# What Makes a Nanobody Better Against a DUF2922 Domain-Containing Protein?

The target is a DUF2922 domain-containing protein from Bacillus sp. FJAT-45350, and the sequence shown may be only one domain of it.

Target sequence: MSKVLQLVFNTMGGSKRTFNIVNPAEPVDPVAVKAAMDTIVAEDIFNEGIVSIDRARLTERNVDVIELPMA

Starting nanobody (the binder), with each chain numbered sequentially from its first residue: QVQLVESGGGLVRPGGSLRLSCAASGSVDNILVMGWYRQAPGKQRELVARILGDDYIRYADSVKGRFTISRDNAKNAVYLQMNSLKPEDTAVYYCNALILGRRFGKYWGQGTQVTVSS

Computed backbone of the complex, before any changes:
């Protein structure tokens, strides 16, 4: 079981770039996430490539193991 | 609380090398960005290098090819290998981290002096 917080940014070329945070601390505070993403954009502007925030999303994958009767 | 602890500064002759280390201690959740900044006397603090995650590395133009940033996530540590040092690299070097989670914020170390002189 794992959750991934995806931080999605727009690039100068018009594509998107995603930074993944595995096992993010919970609860995920949207104000803190926005502030962190703003900081990342501000710092990256001087190095080019990332120009704005697109979105953030929290994803989760669950796996239930089916126990097979074996001889 | 979160503390950043730097080490590795010192005095070195032009052309020499130093390796700076910085580790985050305390209760930290997710460290997004780690990096190094420097401030020479009478000058503004400037970016030297930073790393976002494991893959996105940025260097100041003045250090490209001479300095290498790396990160050890298991140790919550960042390193700066400084080769081919020049007198203009003389500064106090600060470790910096952007941390997400309960201790959200941008944290700074106390700084370590690097002096490059003949």
């Amino acid at each position: 079981m794992s959750k991934v917080l995806q931080l999605v940014f727009n690039t100068m070329g018009g594509s998107k770039r995603t930074f993944n945070i595995v096992n993010p601390a919970e609860p995920v505070d949207p104000v803190a996430v926005k502030a962190a993403m703003d900081t990342i954009v501000a710092e990256d502007i001087f190095n080019e490539g990332i120009v704005s925030i697109d979105r953030a999303r929290l994803t989760e994958r669950n796996v239930d193991v089916i126990e097979l009767p074996m001889a | 609380q979160v503390q950043l602890v730097e080490s590795g500064g010192g005095l070195v002759r032009p052309g020499g090398s130093l390796r700076l280390s910085c580790a985050a201690s305390g209760s930290v959740d997710n460290i997004l960005v780690m990096g190094w900044y420097r401030q020479a006397p009478g000058k503004q603090r400037e970016l030297v290098a930073r790393i976002l995650g494991d893959d996105y590395i940025r260097y100041a133009d003045s250090v490209k090819g001479r300095f290498t940033i790396s990160r050890d996530n298991a140790k919550n540590a960042v390193y700066l290998q400084m080769n081919s040092l020049k007198p203009e690299d003389t500064a106090v070097y600060y470790c910096n981290a952007l941390i997400l989670g309960r201790r959200f914020g941008k944290y700074w170390g106390q700084g370590t002096q690097v002096t490059v002189s003949s």

Every structure and every outcome below is computed, not measured, so statements about binding are model predictions rather than laboratory findings.

## 1. Y56N + R58K

What happens when two neighbors in the binder's CDR2 loop change together? Tyr56 makes only light contact with the target's Arg17 and Phe19, while Arg58 forms a salt bridge with the target's Asp44. Tyr56 becomes Asn, a smaller polar residue, and Arg58 becomes Lys, which keeps its positive charge.

The pair is inferior by the score, and the starting design remains the incumbent. Neither new side chain is placed with confidence, so the model offers no contact-based reason, and this trial alone cannot say which mutation is responsible.

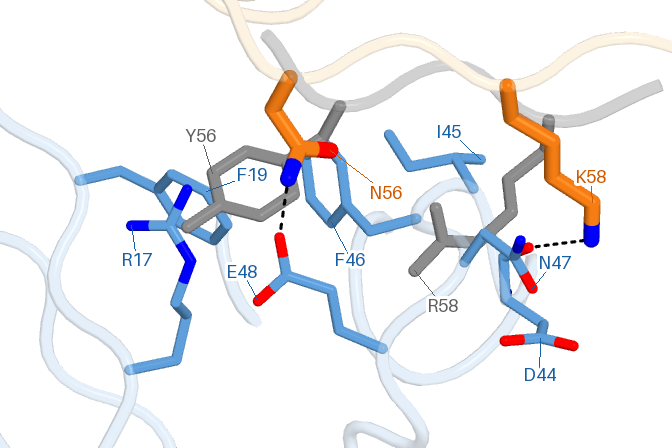
Close-up of Y56N + R58K with the old side chains in gray, the new ones in orange and the target's residues, including Arg17, Phe19 and Asp44, in blue. These views use one predicted model apiece and draw its polar contacts as dashes; a bond that most other predictions lack is treated as absent in the text.

## 2. R58K

And if Arg58 alone becomes Lys? The starting point is the same: a CDR2 arginine in a salt bridge with the target's Asp44. The mutation swaps one positively charged side chain for another.

It is predicted to be tolerated, with the score essentially unchanged, so the incumbent keeps Arg58. Lys58 still forms the salt bridge with Asp44 and also hydrogen-bonds to that residue's backbone. Retained charge probably explains the neutral result. It also suggests that the loss in the first trial came from Y56N, or from the two mutations acting together.

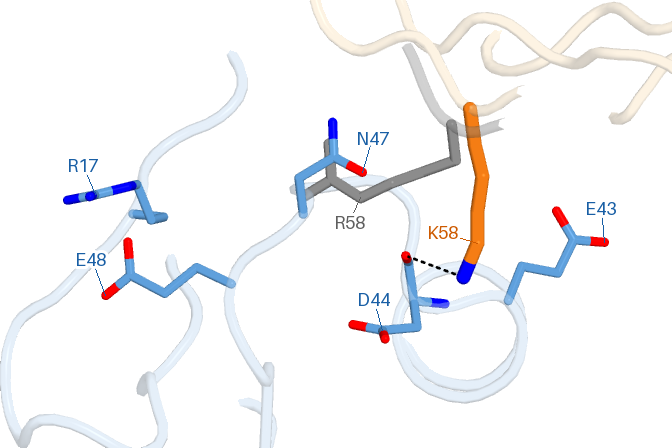
Close-up of R58K, with the target's Asp44, Glu43 and Asn47 among the residues drawn.

## 3. G53S + R102H

What do two residues without steady target contacts have to offer? Gly53 sits in CDR2 and Arg102 in CDR3. One mutation gives the glycine position a small polar side chain; the other replaces a long, charged side chain with a smaller aromatic one.

The pair comes out ahead in the prediction, and both mutations are carried into the new incumbent. Their own contacts are slight: Ser53 grazes the target's Phe19, Asn20 and Ile21, and His102 grazes Glu26. Elsewhere, the binder's Leu32 and Asp54 now pack against Phe19, while a few older contacts disappear. These shifts may contribute, but the credit cannot be divided between the two mutations.

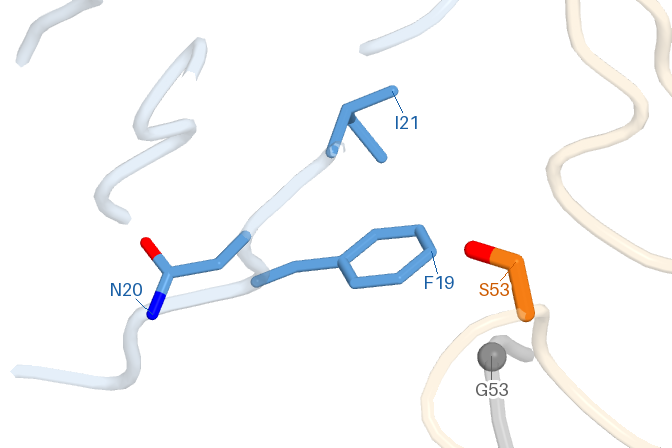
Close-up of G53S, with the target's Phe19, Asn20 and Ile21 drawn.

## 4. L98D

Does the CDR3 position 98 accept a negative charge? In the incumbent, Leu98 is a greasy side chain resting against the target's Thr39 and Ile40. Asp is smaller, polar and acidic.

The predicted effect is negative, and the incumbent keeps Leu98. Asp98 comes close to the target's Glu43, which is also negatively charged. Repulsion between like charges, along with the lost hydrophobic packing, is the likely reason. New packing by the binder's Leu100 and Phe104 does not make up the difference.

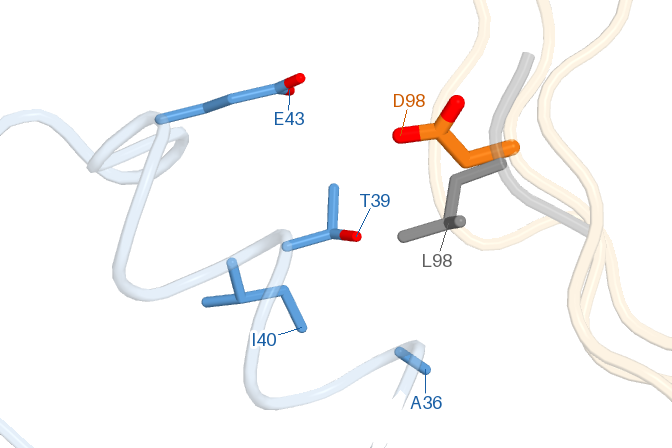
Close-up of L98D, with the target's Thr39, Ile40 and Glu43 among the residues drawn.

## 5. L100I

How much can depend on the shape of a hydrophobic side chain? Leu100, in CDR3, packs against the target's Ala32 and Val33. L100I keeps the same atoms but moves the branch point closer to the backbone.

This mutation is predicted to be strongly damaging, and the incumbent stands. Ile100 still touches Val33 and picks up Ala36, but its packing on Ala32 is gone. Hydrophobic character is preserved, so the altered shape may be the problem, although the modest change in contacts does not account for so large a loss.

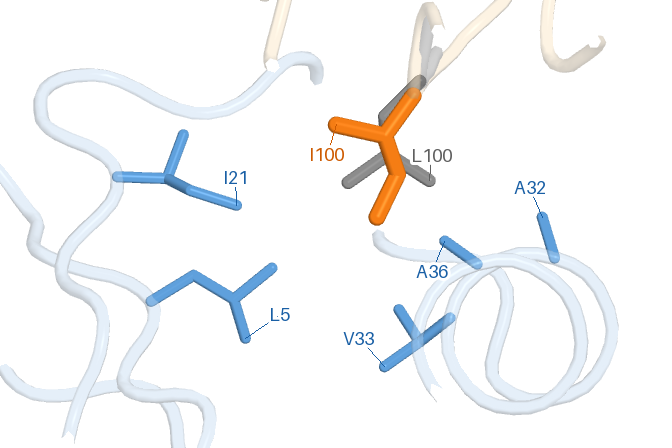
Close-up of L100I, with the target's Ala32, Val33 and Ala36 among the residues drawn.

## 6. L32F

What if Leu32 in CDR1 becomes a larger, aromatic residue? The leucine packs against the target's Phe19 and Ile21, so the surroundings are hydrophobic, and Phe is hydrophobic too.

By the score, L32F is far inferior, and Leu32 stays in the incumbent. The model does not settle on a reliable position for Phe32. The extra bulk may be hard to accommodate, but without a trustworthy placement that remains a guess.

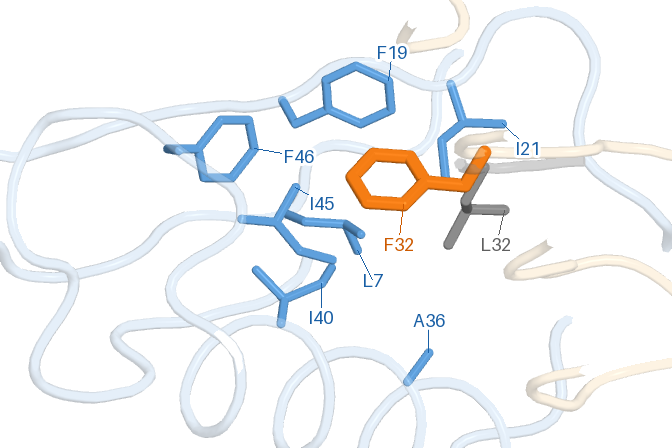
Close-up of L32F, with the target's Phe19, Ile21 and Ile40 among the residues drawn.

## 7. L98K

What does a positive charge do at position 98? Leu98 packs on the target's Thr39 and Ile40, with the acidic Glu43 nearby. Lys brings a long side chain that ends in a positive charge.

The score barely moves: the mutation is predicted to be tolerated, and the incumbent still carries Leu98. Lys98 forms a salt bridge with Glu43 while packing on Thr39 and Ile45. That attraction plausibly offsets the loss of leucine's hydrophobic contact.

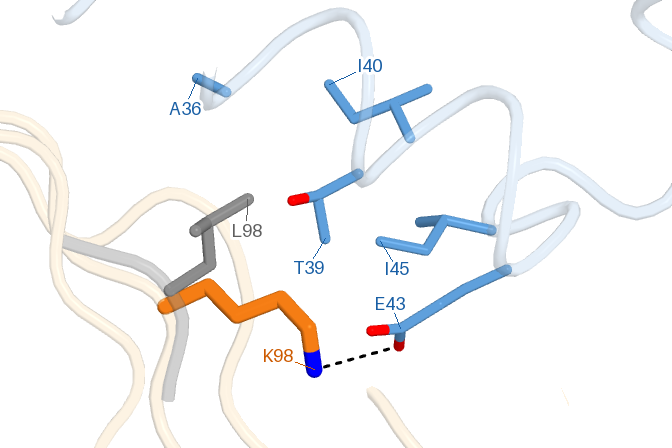
Close-up of L98K, with the target's Thr39, Glu43 and Ile45 among the residues drawn.

## 8. L98R

Would arginine, also positively charged but bulkier, behave like lysine here? The residue being replaced is again Leu98, packed on the target's Thr39 and Ile40.

L98R falls far behind in the prediction, leaving the incumbent unchanged. Arg98 does form the salt bridge with Glu43, yet it shows none of the packing seen with Lys98. In CDR1, the binder's Asp29 and Asn30 also lose some contacts. The likely lesson is that charge pairing alone is not enough at this position, though the contacts do not fully explain the size of the drop.

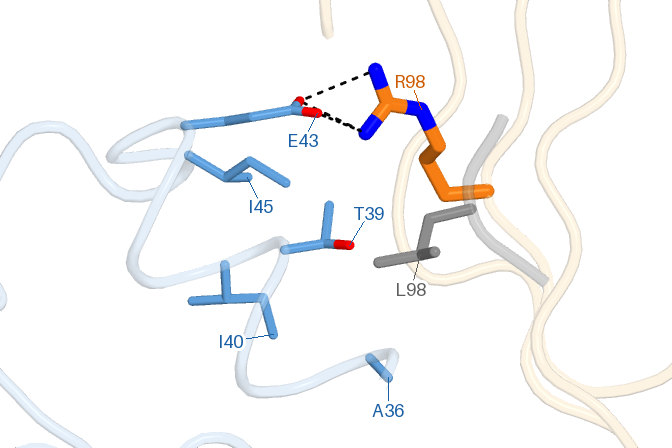
Close-up of L98R, with the target's Thr39, Ile40 and Glu43 among the residues drawn.

## 9. N30M + F104M

Can methionine, flexible and hydrophobic, stand in at two quite different positions? Asn30, in CDR1, packs on the target's Ile21 and Pro24 and hydrogen-bonds to the backbone of Asn23 and Ala25. Phe104, in CDR3, lies against Ala32, Ala35 and Ala36.

The predicted effect is strongly negative, and neither mutation is kept. Neither methionine is positioned confidently. Met cannot reproduce the hydrogen bonds of the asparagine side chain or the aromatic ring of phenylalanine, and either loss could matter. The trial does not separate them.

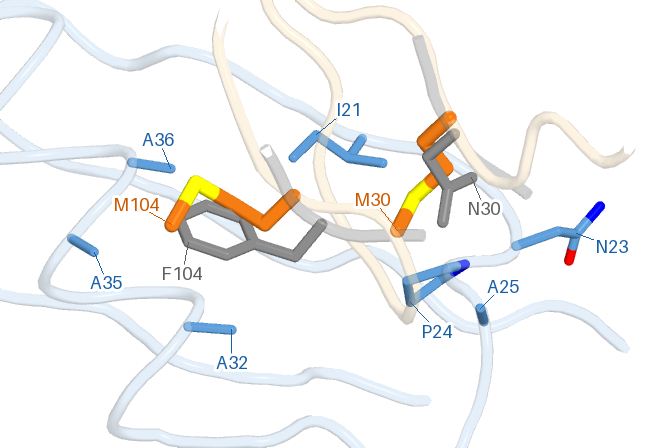
Close-up of N30M + F104M, with the target's Asn23, Ala25, Ala32 and Ala36 among the residues drawn.

## 10. Y56Q

What does an uncharged polar side chain do at position 56? In the incumbent, CDR2's Tyr56 packs on the target's Phe46. Gln is polar like Asn but slightly longer, and it has no aromatic ring.

Y56Q comes out behind in the prediction, so the incumbent retains Tyr56. Gln56 only skims Arg17, Phe46 and Glu48. Losing the aromatic packing without gaining a firm polar contact is the probable cause, even though the binder's Arg50 gains a hydrogen bond to the backbone of Asp44.

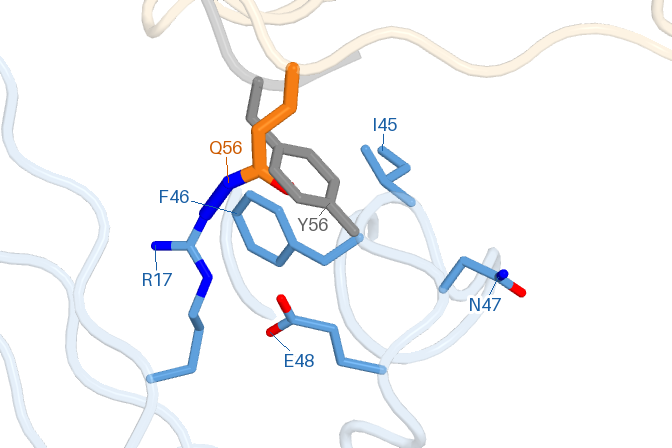
Close-up of Y56Q, with the target's Arg17, Phe46 and Glu48 among the residues drawn.

## 11. K106S

How much does the salt bridge at position 106 matter? Lys106, in CDR3, pairs with the target's Glu43. Ser is short and uncharged, so it cannot keep that interaction.

The score stays about level; the mutation is predicted to be tolerated, and the incumbent keeps Lys106. Ser106 has no lasting contact with the target. Meanwhile the binder's Arg50, Leu100 and Phe104 each gain a contact, which may compensate for the missing charge pair.

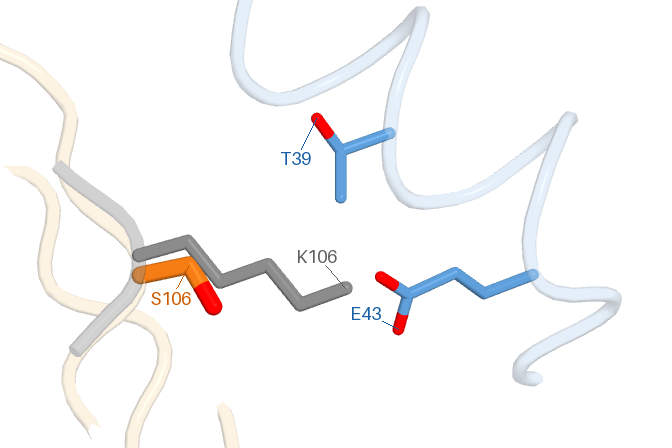
Close-up of K106S, with the target's Thr39 and Glu43 drawn.

## 12. Y56E

And a negative charge at position 56? Tyr56 packs on the target's Phe46, with the positively charged Arg17 also nearby. Glu gives up the aromatic ring for an acidic group.

This mutation is superior by the score, and Glu56 joins the new incumbent. It forms a salt bridge with Arg17, hydrogen-bonds to Asn47 and to that residue's backbone, and packs on it as well. The neighboring Ile57 adds a backbone hydrogen bond to Asn47, and Arg58 gains one to the backbone of Phe46. Opposite charges meeting at Arg17 are the likely main benefit.

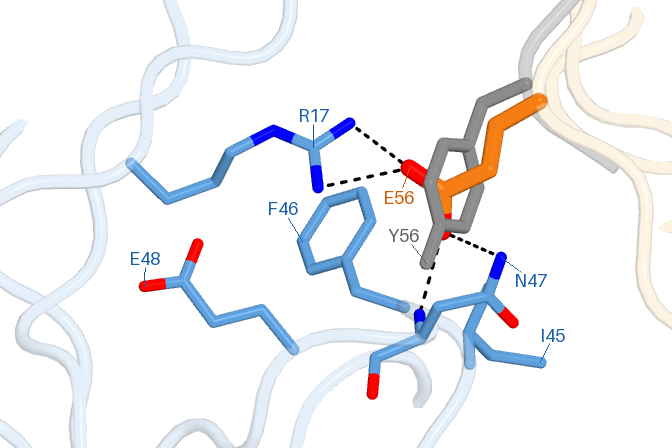
Close-up of Y56E, with the target's Arg17, Phe46 and Asn47 among the residues drawn.

## 13. L52G + S53F

What if bulk moves from one CDR2 position to the next? Leu52 packs on the target's Phe19, Ile45 and Phe46, whereas Ser53 only brushes Phe19 and Asn20. L52G removes a hydrophobic side chain, and S53F adds a large aromatic one beside it.

The pair is predicted to be severely damaging, and the incumbent is unchanged. Neither new residue has a dependable placement. Glycine cannot supply leucine's hydrophobic packing, which probably hurts, but the contribution of Phe53 remains unknown.

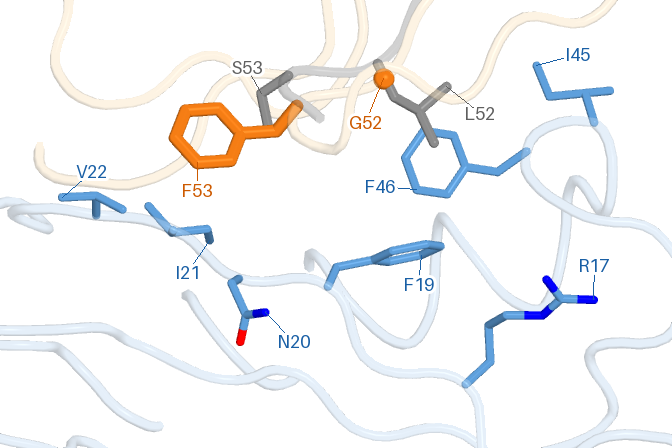
Close-up of L52G + S53F, with the target's Phe19, Ile45 and Phe46 among the residues drawn.

## 14. L32F

Does Phe at position 32 fare differently now that the incumbent carries Glu56? Leu32 still packs on the target's Phe19 and Ile21, and the mutation is the same one tried earlier.

Again it lands far behind in the prediction, and Leu32 stays. This time Phe32 is placed clearly, touching Phe19, Ile40, Ile45 and Phe46. More hydrophobic contact therefore does not bring a better score. The larger ring may disturb its surroundings, since Asp29 and Asn30 lose contacts in the same loop, but the contacts alone do not explain the scale of the loss.

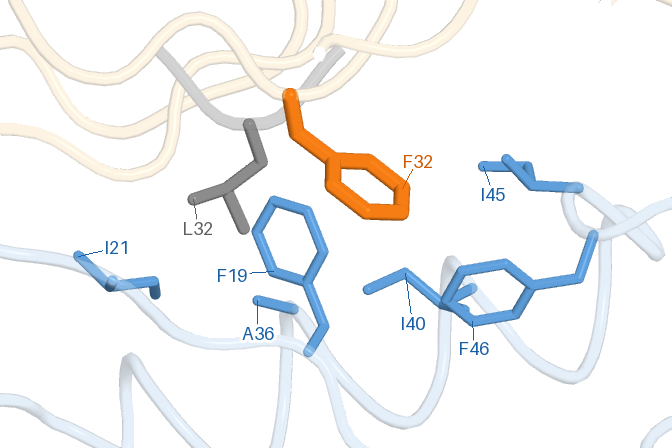
Close-up of L32F, with the target's Phe19, Ile40, Ile45 and Phe46 among the residues drawn.

## 15. L32I

What about a hydrophobic residue of leucine's own size? Leu32 packs on the target's Phe19 and Ile21. Ile has the same atoms, branched nearer the backbone.

The predicted effect is positive, and Ile32 enters the new incumbent. It packs on Phe19 and Ile40, while the binder's Leu100 now reaches Ile21 and Ala36. Some contacts from Asp29 and Asn30 are lost. A shape better suited to this hydrophobic surface is a reasonable inference, and the unchanged size fits with the poor results for Phe.

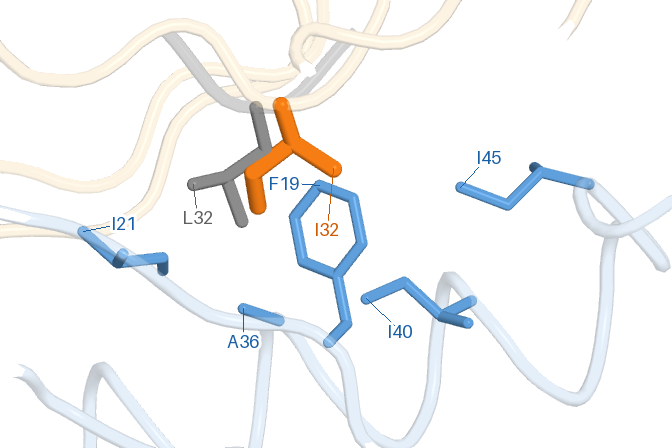
Close-up of L32I, with the target's Phe19, Ile21 and Ile40 among the residues drawn.

## 16. L52K

Can position 52 carry a charge? Leu52 packs on the target's Phe19, Ile45 and Phe46. Lys is long enough to make contacts of its own, but it ends in a positive charge.

L52K is far inferior by the score, and the incumbent keeps Leu52. The binder also settles into a different pose, in which Lys52 packs on Ile45 and hydrogen-bonds to its backbone. A charged group is probably a poor replacement for leucine among hydrophobic residues, though the shifted pose rules out a simple contact-by-contact comparison.

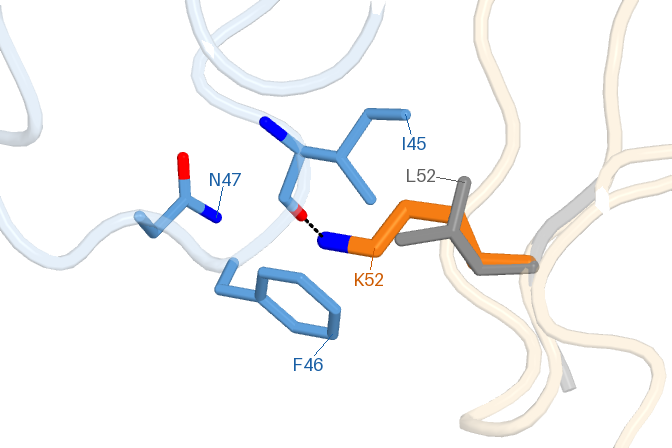
Close-up of L52K, with the old binder laid onto the new pose and the target's Ile45, Phe46 and Asn47 drawn.

## 17. E56D

Is the negative charge at position 56 enough, or does side-chain length count too? Glu56 forms a salt bridge with the target's Arg17, hydrogen-bonds to the backbone of Asn47 and packs on that residue. Asp has the same charge on a shorter side chain.

E56D comes out behind in the prediction, so Glu56 stays. Asp56 keeps the salt bridge and hydrogen-bonds to Asn47, but it now lies near the like-charged Glu48. The binder's Arg58 also loses hydrogen bonds to Asn47 and to the backbone of Phe46. The shorter reach is the likely handicap.

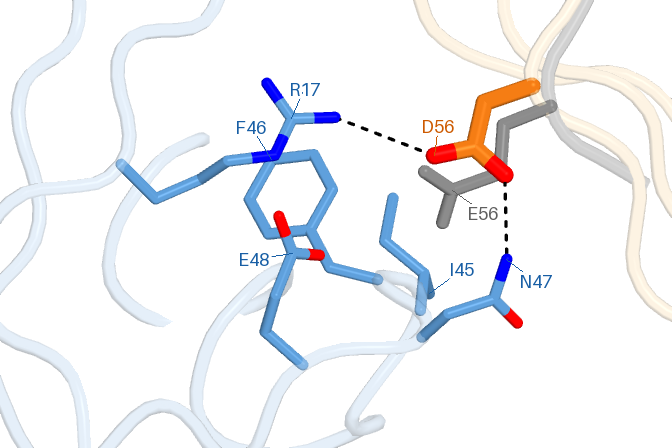
Close-up of E56D, with the target's Arg17, Asn47 and Glu48 among the residues drawn.

## Which design stands at the end?

The last incumbent is the overall best. It carries L32I + G53S + Y56E + R102H and is predicted to be far superior to the starting design.

Final nanobody sequence: QVQLVESGGGLVRPGGSLRLSCAASGSVDNIIVMGWYRQAPGKQRELVARILSDDEIRYADSVKGRFTISRDNAKNAVYLQMNSLKPEDTAVYYCNALILGHRFGKYWGQGTQVTVSS

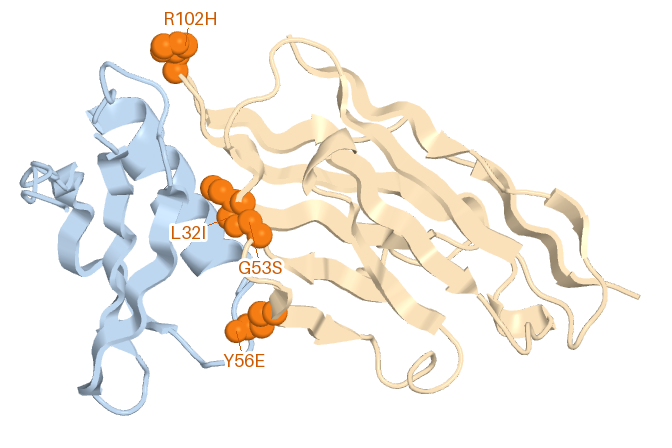
The whole final complex, with the target in pale blue, the binder in pale orange and the side chains that differ from the start shown as orange spheres.

## What does this target want from a binder?

The predictions favor a hydrophobic core with well-placed charges around it. Leu52 and Leu100 look like anchors: Lys at 52 and Ile at 100 each cost a great deal. Position 32 favors Ile over Leu and rejects Phe in two different backgrounds, so shape matters there as well as greasiness. Phe104 packs on the target's alanines and is probably worth keeping, along with Asn30, but they were changed only together.

Position 56 favors Glu, which pairs with the target's Arg17 and engages Asn47. Asp is too short to do as well, Gln falls behind, and Asn did poorly in a pair with R58K.

Near the target's Glu43, a negative charge at position 98 is best avoided. Leu and Lys score alike there, but Arg does far worse, so a salt bridge is no guarantee of a gain. Position 106 tolerates losing its salt bridge, and position 58 accepts either Arg or Lys opposite Asp44. Ser53 and His102 help as a pair, with their separate shares unresolved.